# Designing a minibinder against a Bradyrhizobium DUF6894 protein

The target, a DUF6894 domain-containing protein from an unclassified Bradyrhizobium: MPQYRFDLIGELAARDITGHECMNDTEARRDGDLLAHRLVSEKPSLLSDRNFIIVRNDKGDEIYRAPLALH

The starting design, a 93-residue minibinder: QRLNGRYNFKSPEEIEENKEVMRVVREALREEGLEFDKDLSTGSMSTSLLPGEPHPFTLFEFNAPDFDLMVAQEGGTLRIFLSVKTEEEILNQ

Predicted structure:
């Protein structure tokens, strides 16, 4: 399965050094949204319109931005 | 439910799982050219089980002089987020 990276950018910047395998870009976008939701739920200080999970494919291309927002 | 890493009492199985998490984290950092040579027992840990989710979501936060970590664990998945401090940031600590 293709590997994706889920980098945090904004007020806090952190690089995903593990990666995660997803079937396709659609699943990777869904995973990015779920991760963003769980991070905000667990660490509310991350909630901001400036903070995103950037979903990148194995070429390093950004395919999606998941905002760190409440759902 | 939140668990504070400094104050939680863990089963033998949970203790062994935490040691394995730290082993994986140290190996991943070494691959990034970073040594994890200090005890991170002073880091923070929080765990919650969101409604409708099959597994708890645990977030570990560890701070070192030259980098910061967030480690997210859910089920069998471990995600390591690394923030490497600049030389200026290190000197201002």
């Amino acid at each position: 399965m293709p590997q994706y990276r889920f980098d945090l950018i904004g007020e806090l910047a952190a690089r995903d050094i593990t990666g995660h395998e997803c079937m396709n870009d659609t699943e990777a976008r869904r995973d990015g949204d779920l991760l963003a939701h769980r991070l905000v739920s667990e660490k509310p200080s991350l909630l901001s319109d400036r903070n995103f999970i950037i979903v990148r494919n194995d070429k390093g291309d950004e395919i999606y931005r998941a905002p760190l927002a409440l759902h | 439910q939140r668990l504070n890493g400094r104050y939680n009492f863990k089963s033998p199985e949970e203790i062994e799982e935490n040691k394995e998490v730290m082993r994986v984290v140290r190996e991943a950092l070494r691959e990034e050219g970073l040594e994890f040579d200090k005890d991170l027992s002073t880091g923070s840990m929080s765990t919650s089980l969101l409604p409708g989710e099959p597994h708890p979501f645990t977030l570990f936060e560890f701070n070192a002089p030259d980098f910061d970590l967030m480690v997210a664990q859910e089920g069998g998945t471990l995600r390591i987020f690394l923030s490497v401090k600049t030389e200026e940031e290190i000197l201002n600590q």

The site had two main parts. The binder's fourth strand paired backbone to backbone with target R15 and I17, through binder L82 and I80. Beside it, the binder's sheet lay against a target helix: F57, L59 and F81 packed around target L35 and L39, S46 and S48 hydrogen-bonded to target E42, and E53 and E74 formed salt bridges with target R38.

All structures and binding effects here were computed, and none was tested by experiment. Each design was made from the best one so far, the incumbent, and compared with it.

1. Per the model, E61D+S83I probably did not alter affinity. The shorter D61, on the second strand, kept the salt bridge to target K43 but stopped packing against it. On the fourth strand, I83 traded serine's contacts with target A13 and A14 for packing on L12, while binder V84 gained a backbone bond to target A13. Gains and losses may have cancelled, and the incumbent stayed.

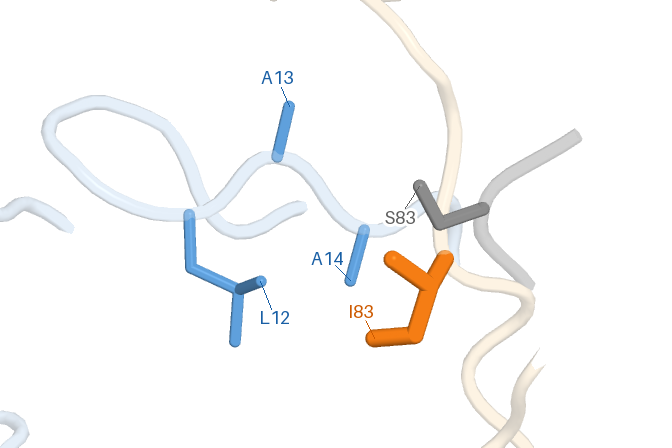
S83I beside target L12, A13 and A14, with the old side chain gray, the new one orange and target residues blue. Only one of the repeated predictions is pictured each time, with dashes for its possible hydrogen bonds; the description keeps to bonds found in a majority of the models.

2. Predicted binding after E32A+L50Y: about unchanged. Alanine on the second helix gave up a salt bridge to target R15 and packing on I17. The loop tyrosine reached beyond target S41 to R38 and hydrogen-bonded to E42, possibly compensating, although binder E74 lost hold of target R38. Neither change was kept.

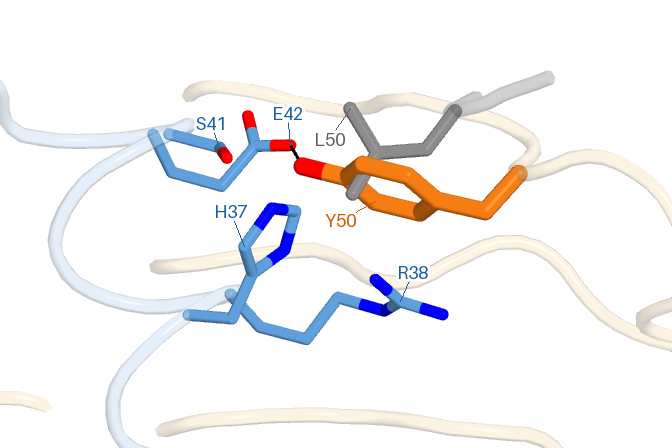
L50Y with target H37, R38, S41 and E42.

3. Modelled binding, given E74F+L82F, dropped sharply, and the pair was discarded. F74, on the third strand, packed on target L35 but could not replace the salt bridge to R38. F82 kept leucine's contacts, yet nearby binder I80 lost a hydrogen bond to target T18. The missing charge or the extra bulk could have been responsible.

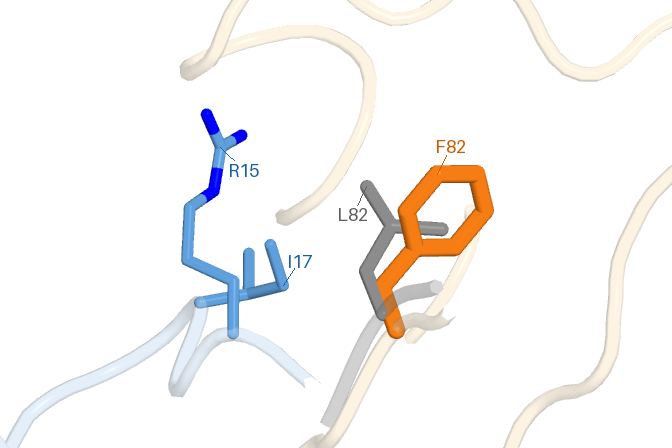
L82F with target R15 and I17.

4. R2E probably left predicted affinity where it was. The arginine, in the binder's N-terminal loop, had only grazed target E42, and the glutamate made no lasting contact. With little to gain or lose there, the incumbent stood.

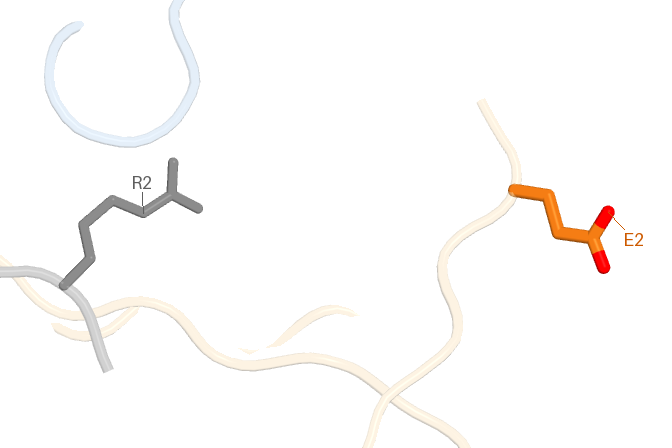
R2E, with the old binder laid onto the new pose and no target residue close enough to draw.

5. Computed binding after E74D: essentially the same. Aspartate still packed against target R38 and kept the salt bridge, suggesting that a shorter acid could do this job. The incumbent retained E74.

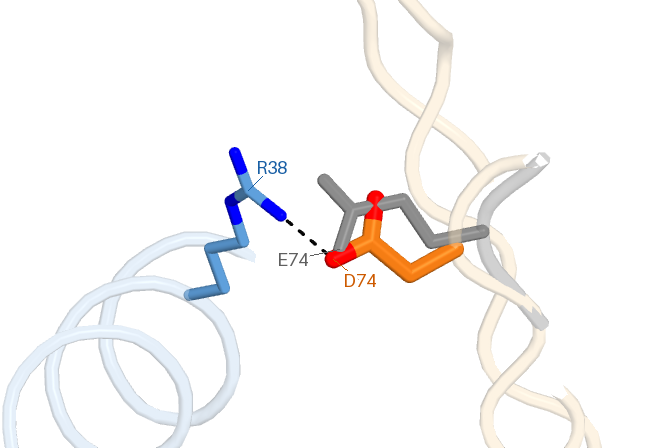
E74D with target R38.

6. Expected binding, given E74S+F81Y, fell. The small, neutral S74 hardly reached target R38. On the fourth strand, Y81 left target L35, packing instead on F6 and A14 as well as D16, and hydrogen-bonding to the F6 backbone. Both changes loosened contact with the target helix, so neither could be blamed alone, and neither was kept.

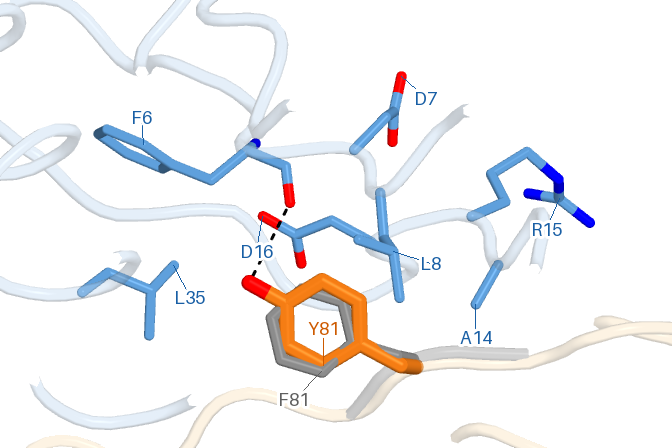
F81Y among target F6, A14, D16 and L35.

7. Per the model, R79V probably lowered affinity. The long arginine on the fourth strand had lain against target H20 and L35, whereas valine reached only D16. Binder F81 also shifted from target D16 and L35 toward L8, A14 and L39. Arginine's reach apparently helped seat this strand, and R79 stayed.

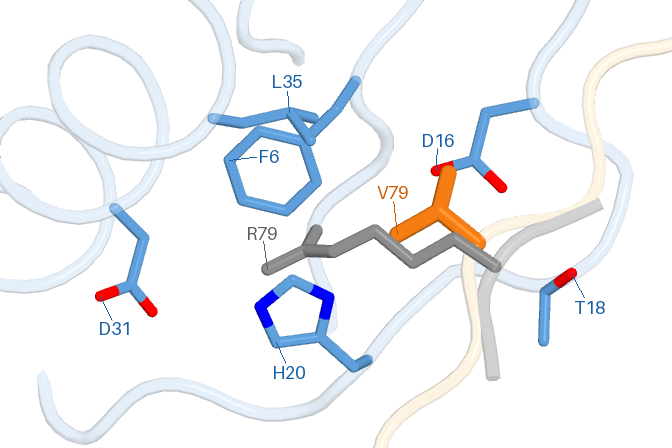
R79V with target D16, H20, D31 and L35.

8. Predicted binding after L50E+D68R: improved. The loop glutamate exchanged leucine's packing on target S41 for a hydrogen bond to H37, a reasonable fit for an acid near that histidine and R38. Position 68, on the third strand, had no stable contact before or after, while binder T77 began packing on target H20. The credit belonged to the pair, which became the incumbent.

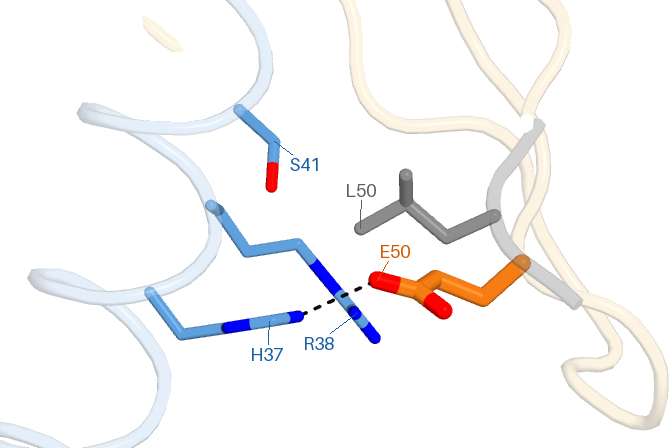
L50E with target H37, R38 and S41.

9. Modelled binding, given R2E+N18H, rose. In this background R2 had formed a salt bridge with target E42, which E2 merely brushed, and loop position 18 stayed clear of the target. Binder S46 gained packing on target E42, but binder E50 and M70 lost their contacts with target H37 and L12. The contacts did not explain the gain. Both changes were carried forward.

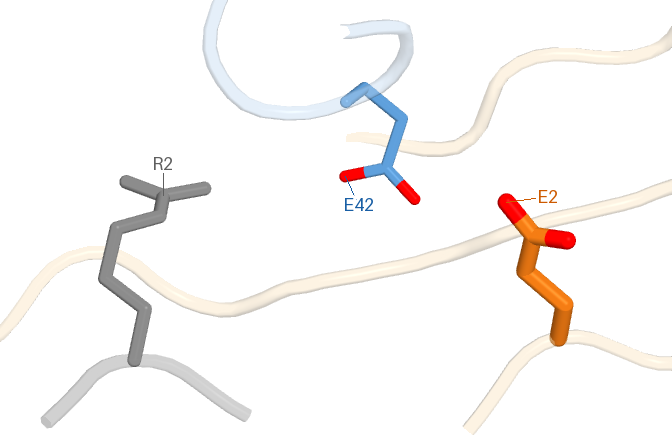
R2E near target E42, with the old binder laid onto the new pose.

10. The model suggested that A28Y+F57I lowered affinity. Y28, on the second helix, added target T18 to alanine's contact with I17. On the second strand, however, F57 had spanned target R38, L39 and E42, and isoleucine touched only R38. Binder S46 and T47 also lost contacts with target E42. The broad ring may have been missed, and the pair was dropped.

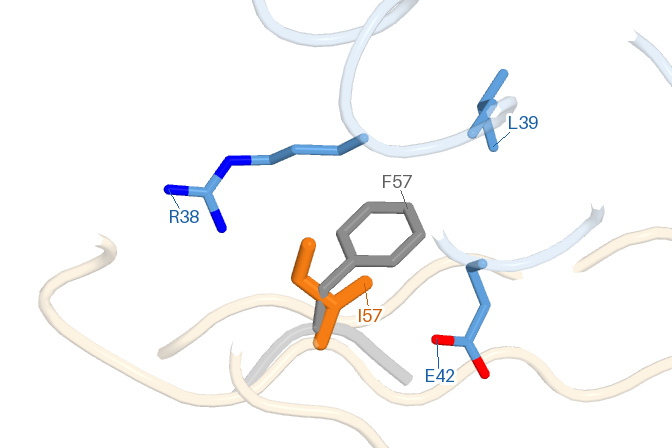
F57I with target R38, L39 and E42.

11. Computed binding after N4K: about level. Neither side chain at this N-terminal loop position held on to the target, so the added charge seemed to find no partner. N4 stayed.

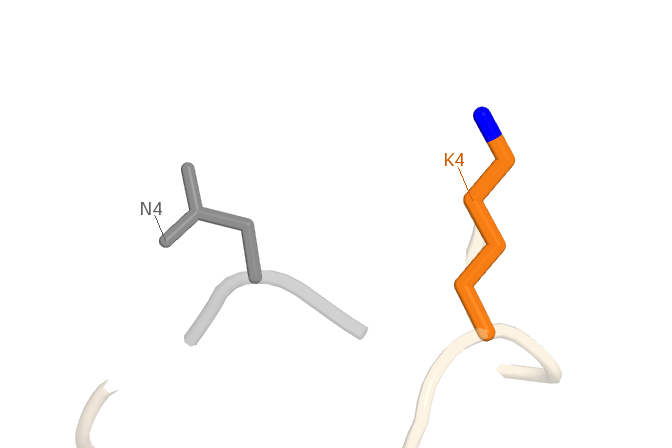
N4K, with the old binder laid onto the new pose and no target residue within drawing range.

12. Expected binding, given V84I, fell steeply. Neither residue, on the fourth strand, made steady contact with the target. Binder S46 lost packing on target E42, while binder F57, R79 and F81 gained contacts, which hardly accounted for so large a loss. The extra methyl group may have disturbed the binder's own packing, and V84 was retained.

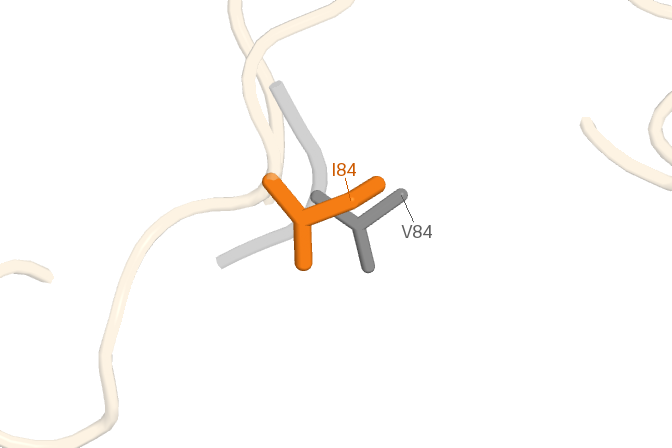
V84I, with no target residue near enough to draw.

13. T77V probably made no real difference to predicted affinity. Valine, similar in shape to threonine, packed on target H20 from the fourth strand just as before. The hydroxyl seemed dispensable, but the incumbent stood.

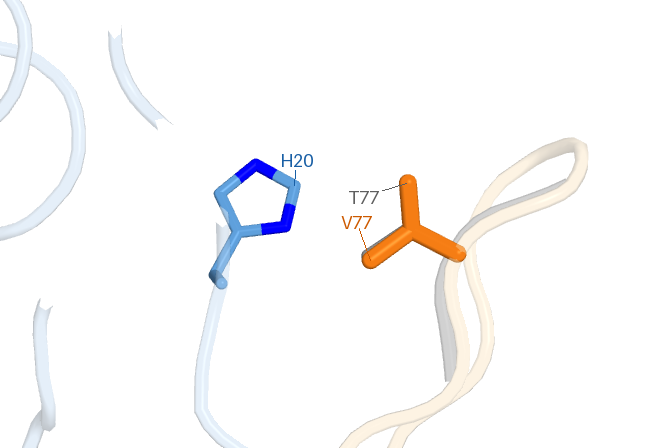
T77V with target H20.

14. Predicted binding after E32V+E74L: reduced. V32 kept its packing on target I17 but lost the salt bridge to R15. L74 moved from target R38 to L34, and binder E53 lost its bridge to R38 too. Since removing the acid at 32 had been tolerated in design 2, the losses at R38 were the likelier cause, though unproven. The pair was set aside.

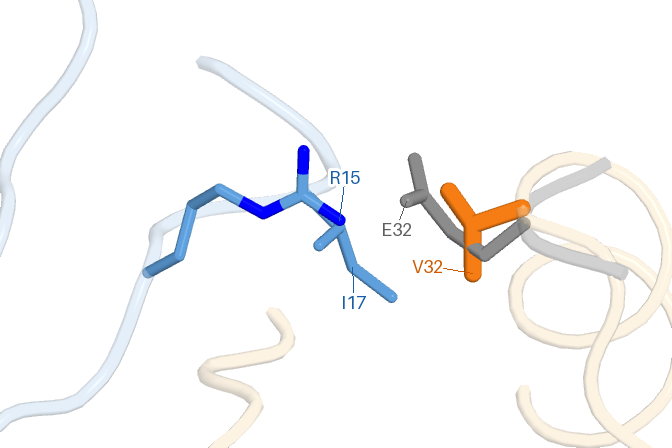
E32V with target R15 and I17.

15. Modelled binding, given F57M+M70Q, dropped a long way. Like isoleucine before it, M57 kept target R38 but lost L39 and E42. On the third strand, M70 had lightly touched target L8, L12 and L39, and the polar Q70 grazed A14 and K43 instead. Both changes plausibly thinned the hydrophobic cover around target L39, and neither was kept.

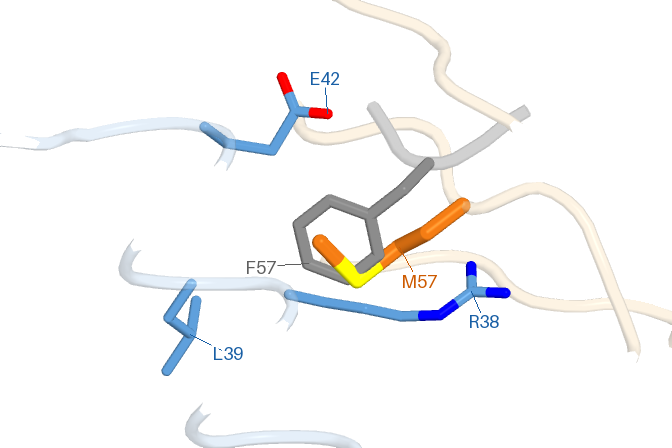
F57M with target R38, L39 and E42.

16. Per the model, E32D+V71F probably weakened binding. D32 kept the bridge to target R15 without packing on I17, and position 71, on the third strand, made no steady contact either way. Binder V24, A28 and E31 gained contacts with target I17 or R15, while binder S46 and T47 let go of target E42. This suggested a shift away from the target helix. The incumbent stayed.

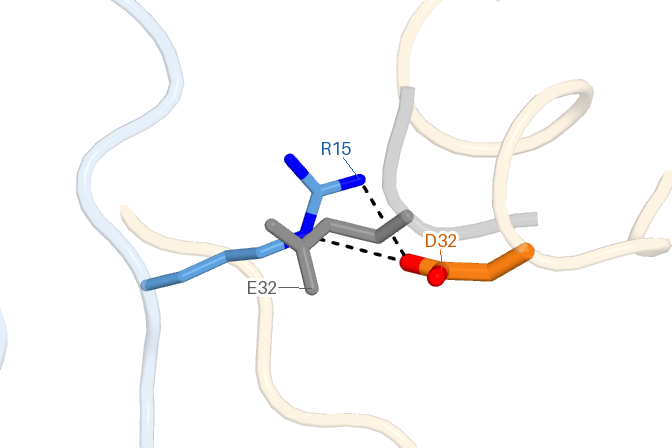
E32D with target R15, the old binder laid onto the new pose.

17. Computed binding after E50L+R68D: reduced. This undid design 8. E50's light contact with target H37 and R38 vanished, position 68 again had no steady partner, and binder T77 and R79 lost packing on target H20 and L35, respectively. The reversal supported keeping E50 and R68 without separating their effects.

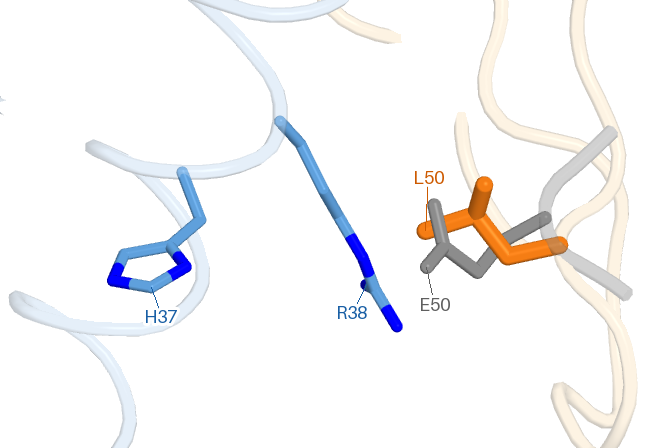
E50L with target H37 and R38.

18. Expected binding, given K19P, rose. Neither residue engaged the target, but proline at the start of the second helix may have stiffened the binder. Binder L3, E50 and F81 gained contacts with target T18, H37 and F6, respectively, while binder E32, S46 and E74 lost some packing. Any benefit was presumably indirect, and this became the incumbent.

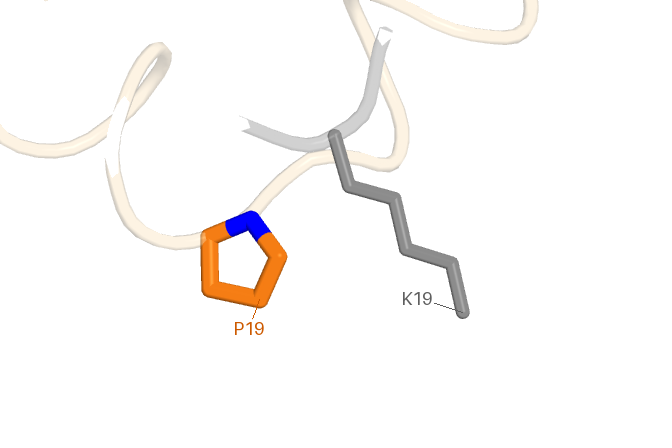
K19P, with the old binder laid onto the new pose and no target residue close enough to show.

The best design overall carried R2E+N18H+K19P+L50E+D68R: QELNGRYNFKSPEEIEEHPEVMRVVREALREEGLEFDKDLSTGSMSTSLEPGEPHPFTLFEFNAPDFRLMVAQEGGTLRIFLSVKTEEEILNQ

Its predicted binding was far better than the starting design's, and its interface was modelled with confidence. The binder's N-terminus now lay along target T18, G19 and E21, binder R68 packed on target L12, and binder R79 formed a salt bridge with target D31.

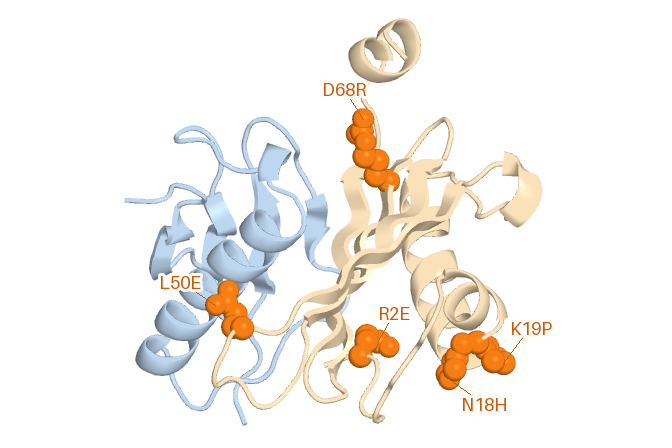
The final complex, with the target pale blue, the binder pale orange and the side chains that differ from the start as orange spheres.

So what did this target want? The predictions favored a binder strand, I80 through S83, hydrogen-bonded along target A13 to T18, with a long arginine at 79 and valine at 84. Against the target helix, they favored phenylalanines at binder 57 and 81 and nonpolar residues at 59 and 70, though the changes at 57, 70 and 81 came only in pairs, and 59 was never varied.

Around that core, the preferred binders offered acids at 53 and 74 to target R38, an acid at 61 to K43, and serines at 46 and 48 to E42. Either glutamate or aspartate served at 74. The models also favored E50 with R68, E2 with H18, and proline at 19.

What they disfavored was valine at binder 79, isoleucine at 84, and every pair that removed the ring at 57 or the acid at 74. Positions 19 and 84 showed that even a residue with no target contact could move predicted binding in either direction.